Designing an antibody Fv against a DUF739 family protein

The target is a DUF739 family protein from Catenibacterium sp., or possibly one domain of it: MNEEISFDYSSLRGKIIEQFGTIKNFSEKWGHSYNTVSRKLNNKVSFSLQDIKETSKLLNIEPDEVPKYFFNLKVYKNKL

The starting binder is an antibody Fv with heavy and light variable domains: VH: QVQLVQSGAEVKKPGESVKVSCKASGYTFTDYSIHWVRQAPGQGLEWMGWINPRNGNTQYNEKFKGRVTITADKSTSTAYMELSSLRSEDTAVYYCARFGENDAYWGQGTTVTVSS VL: DIQMTQSPSSLSASVGDRVTITCKASQNIDDNLAWYQQKPGKAPKLLISSASRLQSGVPSRFSGSGSGTDFTLTISSLQPEDFATYFCQQYEDFPMTFGQGTKVEIK

Folding the sequences together gives this model.
Amino acid sequence: MNEEISFDYSSLRGKIIEQFGTIKNFSEKWGHSYNTVSRKLNNKVSFSLQDIKETSKLLNIEPDEVPKYFFNLKVYKNKL
Amino acid sequence: QVQLVQSGAEVKKPGESVKVSCKASGYTFTDYSIHWVRQAPGQGLEWMGWINPRNGNTQYNEKFKGRVTITADKSTSTAYMELSSLRSEDTAVYYCARFGENDAYWGQGTTVTVSS
Amino acid sequence: DIQMTQSPSSLSASVGDRVTITCKASQNIDDNLAWYQQKPGKAPKLLISSASRLQSGVPSRFSGSGSGTDFTLTISSLQPEDFATYFCQQYEDFPMTFGQGTKVEIK
């Protein structure tokens, strides 16, 4: 019910769709299951530093763009 | 501003091939895949395949496997779709498209008519 | 292949009507669903991505909902410019597939 602070992966997801057509195709090219990649994009499992390195190479993300794609803080209001 | 400009209408006979071009402008060509979709008269949309222009990776709808070839020329920012062994049921409008979740851009369409 | 089934295939409506179009996927596609509008002689126009994300420049009377297999496009108050054909598209897996379309006509 209450959401803690998490990352907004909408830009990363968008870049995946733009370049690979589907998240499933991207997952195959990265070498991970669709379920694993989907869970990372939905804040169920974090992206490791190695994950960020590998996906940035696949998507041609420059080092100065990494914060936009992986560290875009998502803010939620808690209701009590 | 993003544009996809396709080559002009084609009239073909059965058994011939057609090659449709799609010139992209207004963005970095290698950052986006190009998809090909056709629409027969009075029919729905049918995905034919796609290309990633950065690495040349493609996939095709199995319905067209063996007849469709999709290529891209990075130096001219142009994608191509070639359909071989044409049949009358290949008569359609052929679109190139740049799909995305923030926007989508479609070429103006290329009418291909296959008649004897 | 993931089949997309739209209903209805056509409908007649008046300006101001609330219009609902449904799209059903043959298997789970999460929220990998787009809605397009197409007018005669024109390429499709993206209205909604990710099942519910309204595109920039698209009027707020358009909305999308659903996830998994069942999806809905709603036009809350139909306007004269909304008479068109509407398609859903799944982008969960290749081949990408479209619904057969719903033609919205003047009553």

All structures and binding outcomes here are computer predictions, not measurements. Residues are numbered sequentially along each chain, without an antibody numbering scheme, and binder residues are marked heavy or light.

The site is mostly helical. One stretch of the target presents R13, I17, E18, Q19 and F20. A short loop at G21 and T22 leads into I23, K24, N25, E28 and K29, with Y34 and N60 also in the site. In the starting model, the heavy chain gathers around target E18 to F20 and reaches R13 and I17 with CDR-H3. The light chain meets target R13, I17, the short loop, K24, N25 and Y34. Each candidate is one mutation of the current lead, which at first is the starting design.

1. The first candidate changes S to N at heavy position 33, in CDR-H1. The serine lies against target Q19 and hydrogen bonds to the backbone of target E18 through both its own backbone and its hydroxyl. Due to this mutation, the predicted interaction is severely undermined. The model cannot place the binder reliably, so there are no new contacts to read. Asparagine can also hydrogen bond, but it is probably too large for so close an approach to the target backbone.

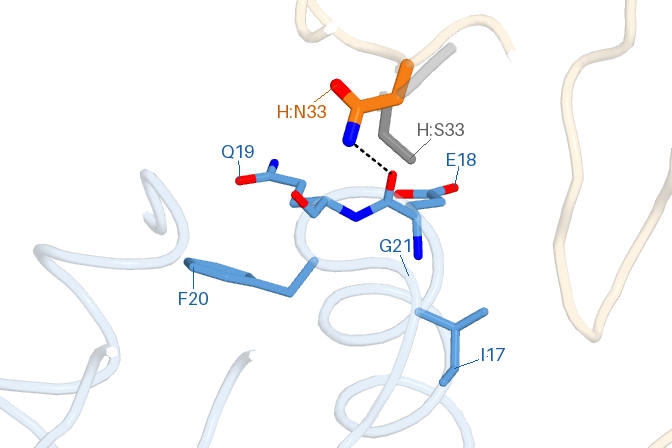
Heavy S to N at position 33 near target E18, Q19 and F20, with the old side chain in gray, the new one in orange and target residues in blue. Only one of the repeated predictions is pictured each time, with dashes for its possible hydrogen bonds; the text counts only contacts that most of the models share.

2. Next is D to Y at light position 93, in CDR-L3, where the aspartate rests against target K24 and forms a salt bridge with it. The thing to know about this mutation is that it greatly weakens the predicted interaction. No trustworthy complex emerges. Tyrosine removes the negative charge and adds a large ring, and either change could be responsible.

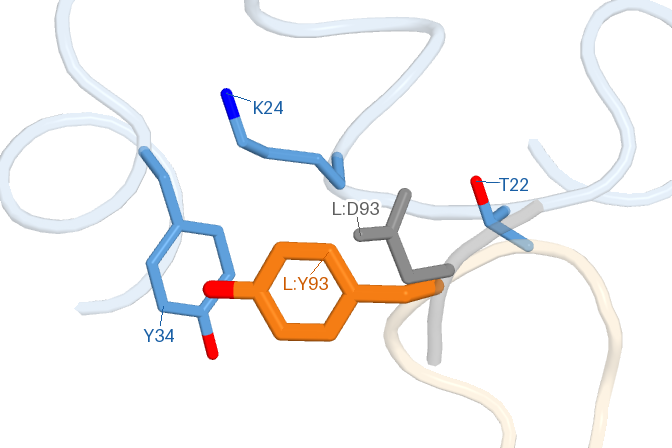
Light D to Y at position 93, with target T22, K24 and Y34.

3. This candidate changes S to Y at heavy position 33, again replacing the serine that bonds to the target E18 backbone. With tyrosine in place, predicted binding is far weaker than for the current lead. The binding geometry is again uncertain. Tyrosine keeps a hydroxyl, but carries it at the far end of a ring, presumably out of position for the bond that serine makes.

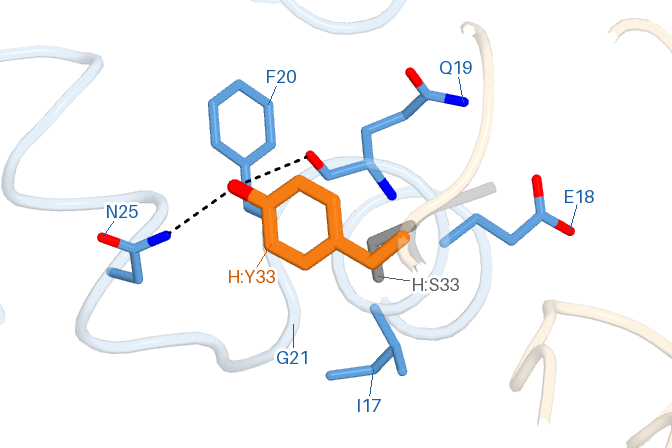
Heavy S to Y at position 33, with target I17 to G21 and N25.

4. We turn to F to H at light position 94, in CDR-L3. The phenylalanine covers target G21, T22 and N25. For the histidine variant, we'd expect binding to be much weaker than the current lead's. The model settles on no dependable arrangement. Glycine leaves the target backbone exposed to a flat, nonpolar ring, and the smaller, more polar histidine may cover it poorly.

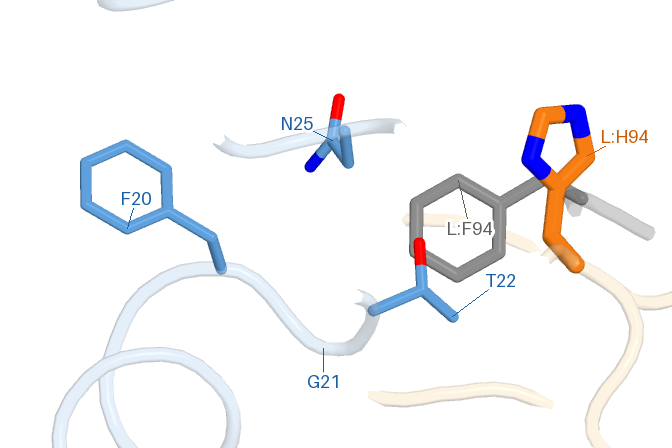
Light F to H at position 94, with target F20, G21, T22 and N25.

5. The next mutation is F to Y at light position 94, adding a hydroxyl to the ring that lies over the target's short loop. Following this change, the binder is predicted to hold the target far less tightly. It too lacks a reliable modelled position. Since the ring is retained, aromatic character alone seems insufficient. The hydroxyl may have no room, or may be buried without a partner.

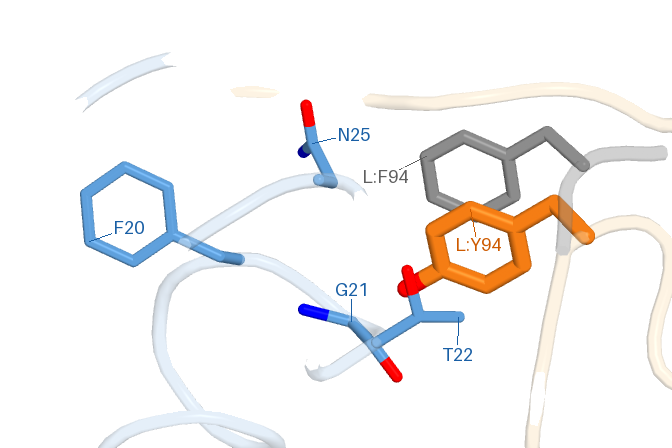
Light F to Y at position 94, with target F20, G21, T22 and N25.

6. This candidate changes N to M at heavy position 57, in CDR-H2, where the asparagine only grazes target K29. The predicted effect on binding is favorable, and the candidate becomes the current lead. Methionine lies against both target F20 and K29. Its flexible, nonpolar side chain probably suits the phenyl ring and the hydrocarbon stem of the lysine, extending the coverage that heavy W50 already gives target F20.

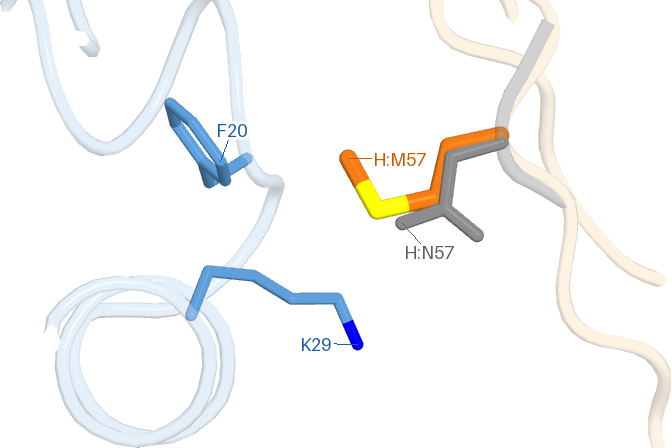
Heavy N to M at position 57, with target F20 and K29.

7. With heavy M57 carried forward, we try Y to M at light position 91, in CDR-L3. The tyrosine sits against target I17. Due to this mutation, the modelled interaction is badly undermined. Methionine still reaches target I17, but two hydrogen bonds disappear elsewhere, from heavy R54 to target Q19 and from light N32 to target R13. The rigid ring may help set the position of the whole binder in a way that a flexible chain cannot.

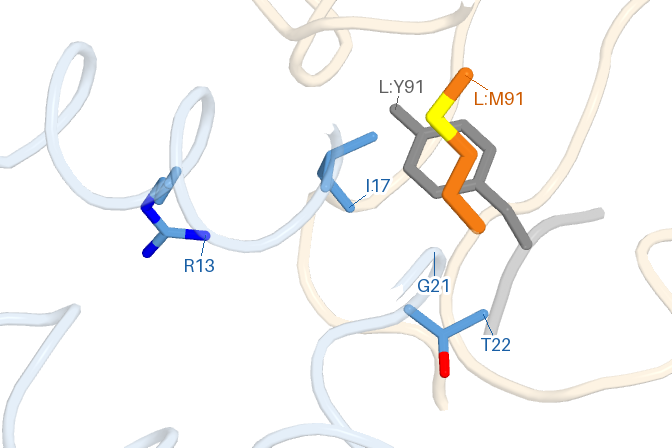
Light Y to M at position 91, with target R13, I17, G21 and T22.

8. Next is F to W at light position 94, replacing the ring over target G21, T22 and N25. The thing to know about tryptophan here is that it sharply weakens the predicted interaction. The model offers no convincing complex. With a smaller ring, a hydroxylated ring and a larger ring all faring badly, the likely requirement is phenylalanine's particular size and lack of polar atoms.

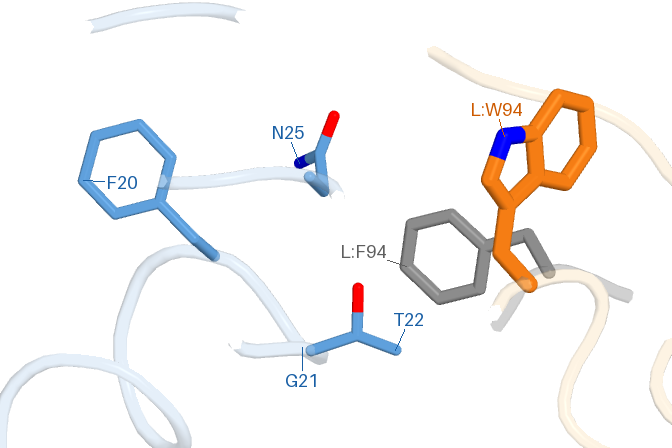
Light F to W at position 94, with the variant laid onto the earlier design's pose beside target F20, G21, T22 and N25.

9. This candidate changes S to T at heavy position 33, where the serine still makes its hydrogen bonds to the target E18 backbone. With threonine in place, predicted binding is far weaker than for the current lead. Its placement on the target is unresolved. Threonine keeps a short-reach hydroxyl and adds only a methyl group. All three replacements are larger than serine, which suggests that space is the limit here.

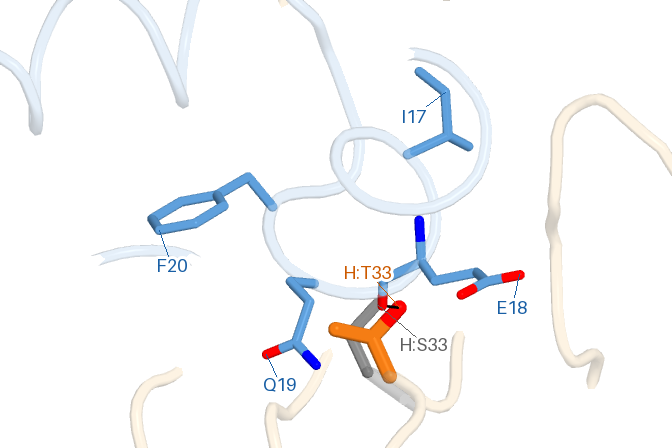
Heavy S to T at position 33, with target I17, E18, Q19 and F20.

10. We now take R to E at heavy position 54, in CDR-H2. The arginine hydrogen bonds to target Q19 and leans against target N60. For the glutamate variant, we'd expect binding to be much weaker than the current lead's. The hydrogen bond is gone, and only a faint contact with target N60 remains. Glutamate is shorter, oppositely charged and unable to donate a hydrogen bond, so reach and chemistry may both contribute.

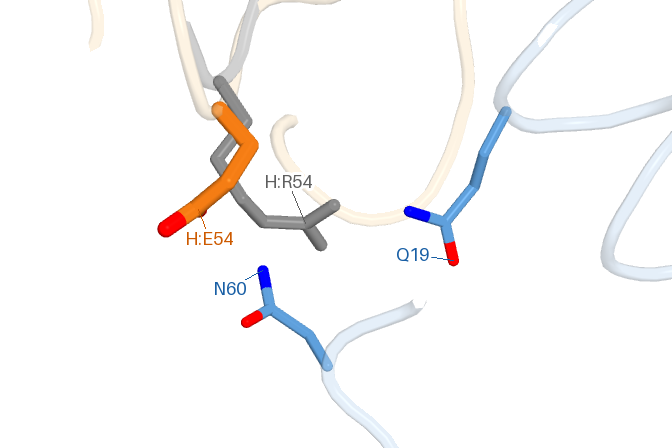
Heavy R to E at position 54, with target Q19 and N60.

11. The next mutation is E to Y at heavy position 101, in CDR-H3. The glutamate contacts target R13 and I17 and forms a salt bridge with the arginine. Following this change, the binder is predicted to bind less tightly. Tyrosine lies along target S10, R13 and G14, but the salt bridge is lost. So are the salt bridge from light D31 and the hydrogen bond from light N32, both to target R13. The glutamate probably holds that arginine where the light chain can also engage it.

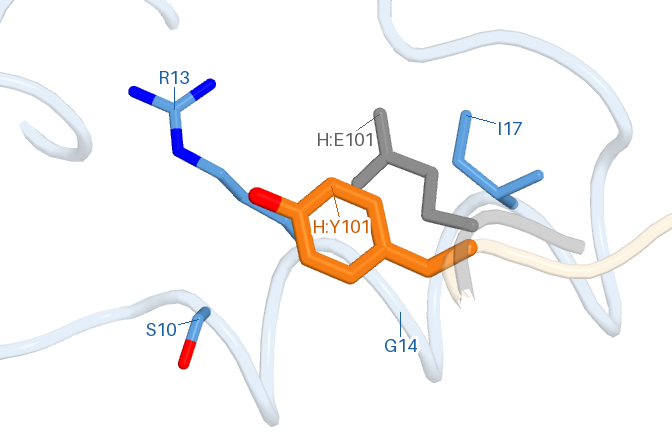
Heavy E to Y at position 101, with target S10, R13, G14 and I17.

12. This candidate changes D to T at heavy position 31, in CDR-H1, where the aspartate just brushes target Q19. The predicted effect on binding is unfavorable. Threonine makes only marginal contact with target E18 and Q19, and these contacts do not explain the decline.

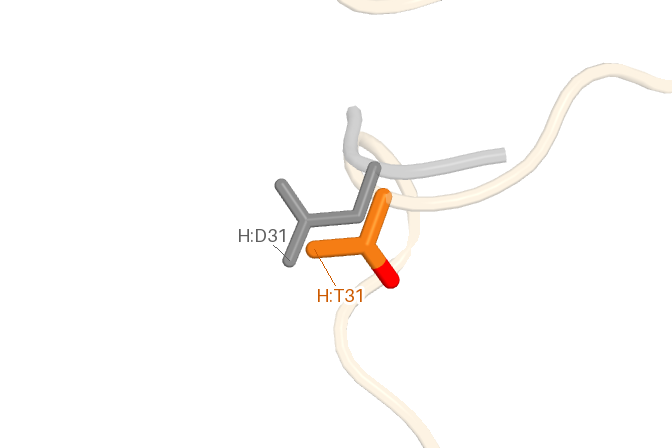
Heavy D to T at position 31, with no target residue close enough to be drawn.

13. Next is N to Y at light position 32, in CDR-L1. The asparagine hydrogen bonds to target R13 and Y34. Due to this mutation, the predicted interaction is reinforced, and the candidate becomes the current lead. Tyrosine gives up those bonds and instead lies against target R13 and I23. A broad ring suits both the long arginine side chain and the nonpolar isoleucine, and the surface it buries probably outweighs the lost bonds.

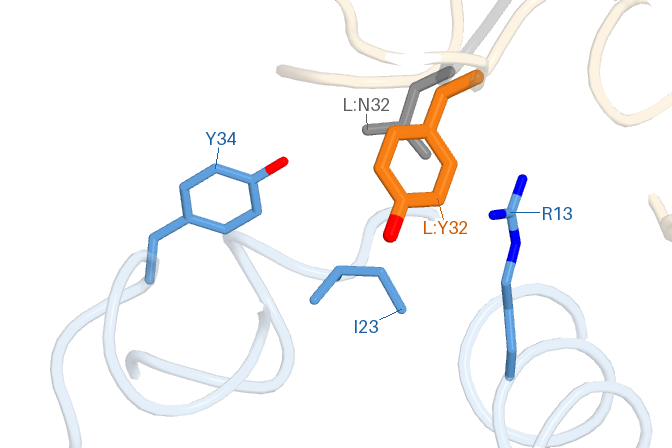
Light N to Y at position 32, with target R13, I23 and Y34.

14. Keeping heavy M57 and light Y32, we try E to F at light position 92, in CDR-L3. In the current lead, this glutamate rests against target Y34. The thing to know about this mutation is that it strengthens the predicted interaction, so it too is carried forward. Phenylalanine contacts target I23 as well as Y34, and its backbone hydrogen bonds to the backbone of target K24. The ring likely matches this largely nonpolar patch better than a carboxylate does. The gain comes even though light D93 now sits near the like charge of target E28.

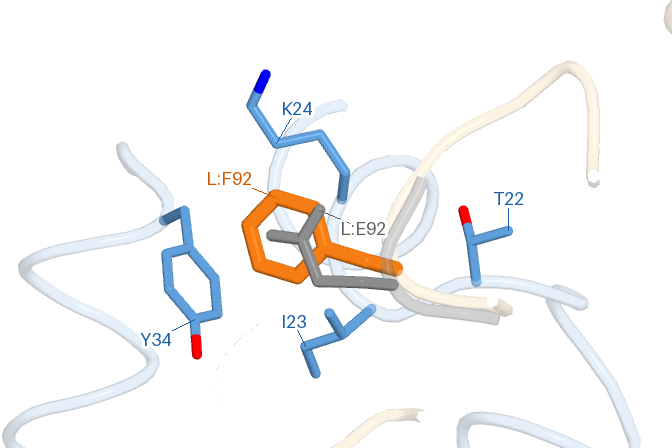
Light E to F at position 92, with target T22, I23, K24 and Y34.

15. This candidate changes F to L at heavy position 99, in CDR-H3. The phenylalanine only skims target I17 and E18. With leucine in place, predicted binding is about the same as for the current lead, which keeps its phenylalanine. Leucine skims the same residues, suggesting that the ring contributes little directly.

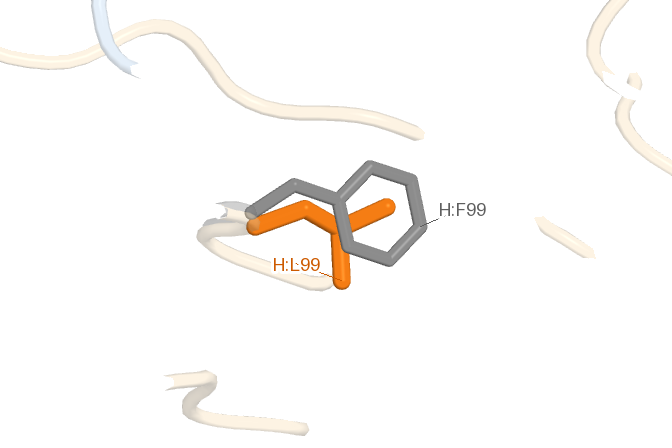
Heavy F to L at position 99, with no target residue close enough to be drawn.

16. We return to light position 32 with Y to E. In the current lead, the tyrosine nestles among target R13, I17, I23 and Y34. For the glutamate variant, we'd expect binding to be weaker than the current lead's. Glutamate touches and hydrogen bonds to target Y34, but forms no salt bridge with R13. Light D31 loses a backbone hydrogen bond to target R13, and light F92 loses both its contact with target I23 and its backbone bond to K24. As with asparagine, polar bonding seems a poor substitute for a ring, which may also support its neighbors.

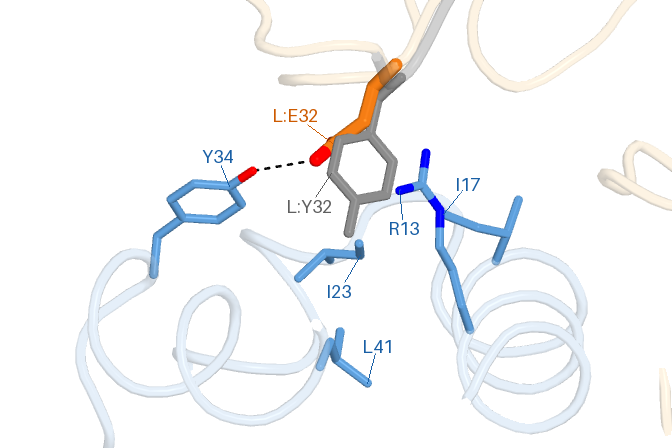
Light Y to E at position 32, with target R13, I17, I23, Y34 and L41.

17. This candidate changes Y to I at heavy position 32, in CDR-H1, where the tyrosine lies against target E18. Following this mutation, the binder is predicted to bind about as tightly as the current lead, and the change is not adopted. Isoleucine keeps the contact with target E18, which apparently needs neither the ring nor its hydroxyl.

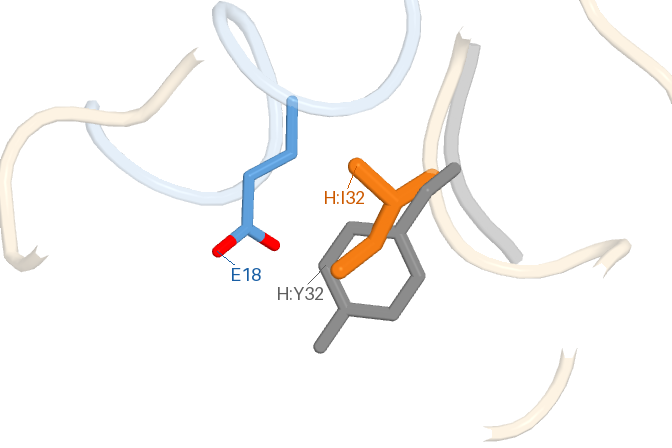
Heavy Y to I at position 32, with target E18.

The best design overall is candidate 14, which combines N to M at heavy position 57, N to Y at light position 32 and E to F at light position 92. Its interface is modelled with confidence, and its predicted binding is far stronger than that of the starting design.

Its sequence is: VH: QVQLVQSGAEVKKPGESVKVSCKASGYTFTDYSIHWVRQAPGQGLEWMGWINPRNGMTQYNEKFKGRVTITADKSTSTAYMELSSLRSEDTAVYYCARFGENDAYWGQGTTVTVSS VL: DIQMTQSPSSLSASVGDRVTITCKASQNIDDYLAWYQQKPGKAPKLLISSASRLQSGVPSRFSGSGSGTDFTLTISSLQPEDFATYFCQQYFDFPMTFGQGTKVEIK

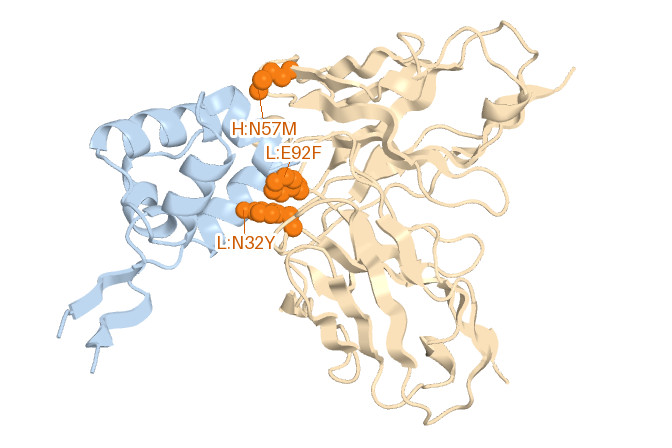
The whole final complex, with the target in pale blue, the binder in pale orange and the side chains that differ from the start as orange spheres.

Against this target, the predictions favor keeping a closely fitted core. That means a small serine at heavy 33 beside the target E18 backbone, phenylalanine at light 94 over target G21 and T22, and tyrosine at light 91 against target I17. They also favor arginine at heavy 54 for target Q19, glutamate at heavy 101 for target R13, and aspartate at light 93 for target K24. Heavy W50, heavy N52, light D30, light D31 and light M96 make contacts too, but their importance is untested.

Around that core, the predictions favor covering nonpolar surface, with methionine at heavy 57 against target F20 and K29, and aromatic rings at light 32 and 92 around target I23 and Y34. Heavy 32 and 99 each tolerate the aliphatic replacement tried, while heavy 31 does better with aspartate than threonine for unclear reasons. The changes to avoid are enlarging heavy 33, substituting even a similar ring at light 94, removing the ring at light 91, trading the salt bridges for tyrosine, reversing the charge at heavy 54, and putting small polar or acidic side chains at light 32 and 92.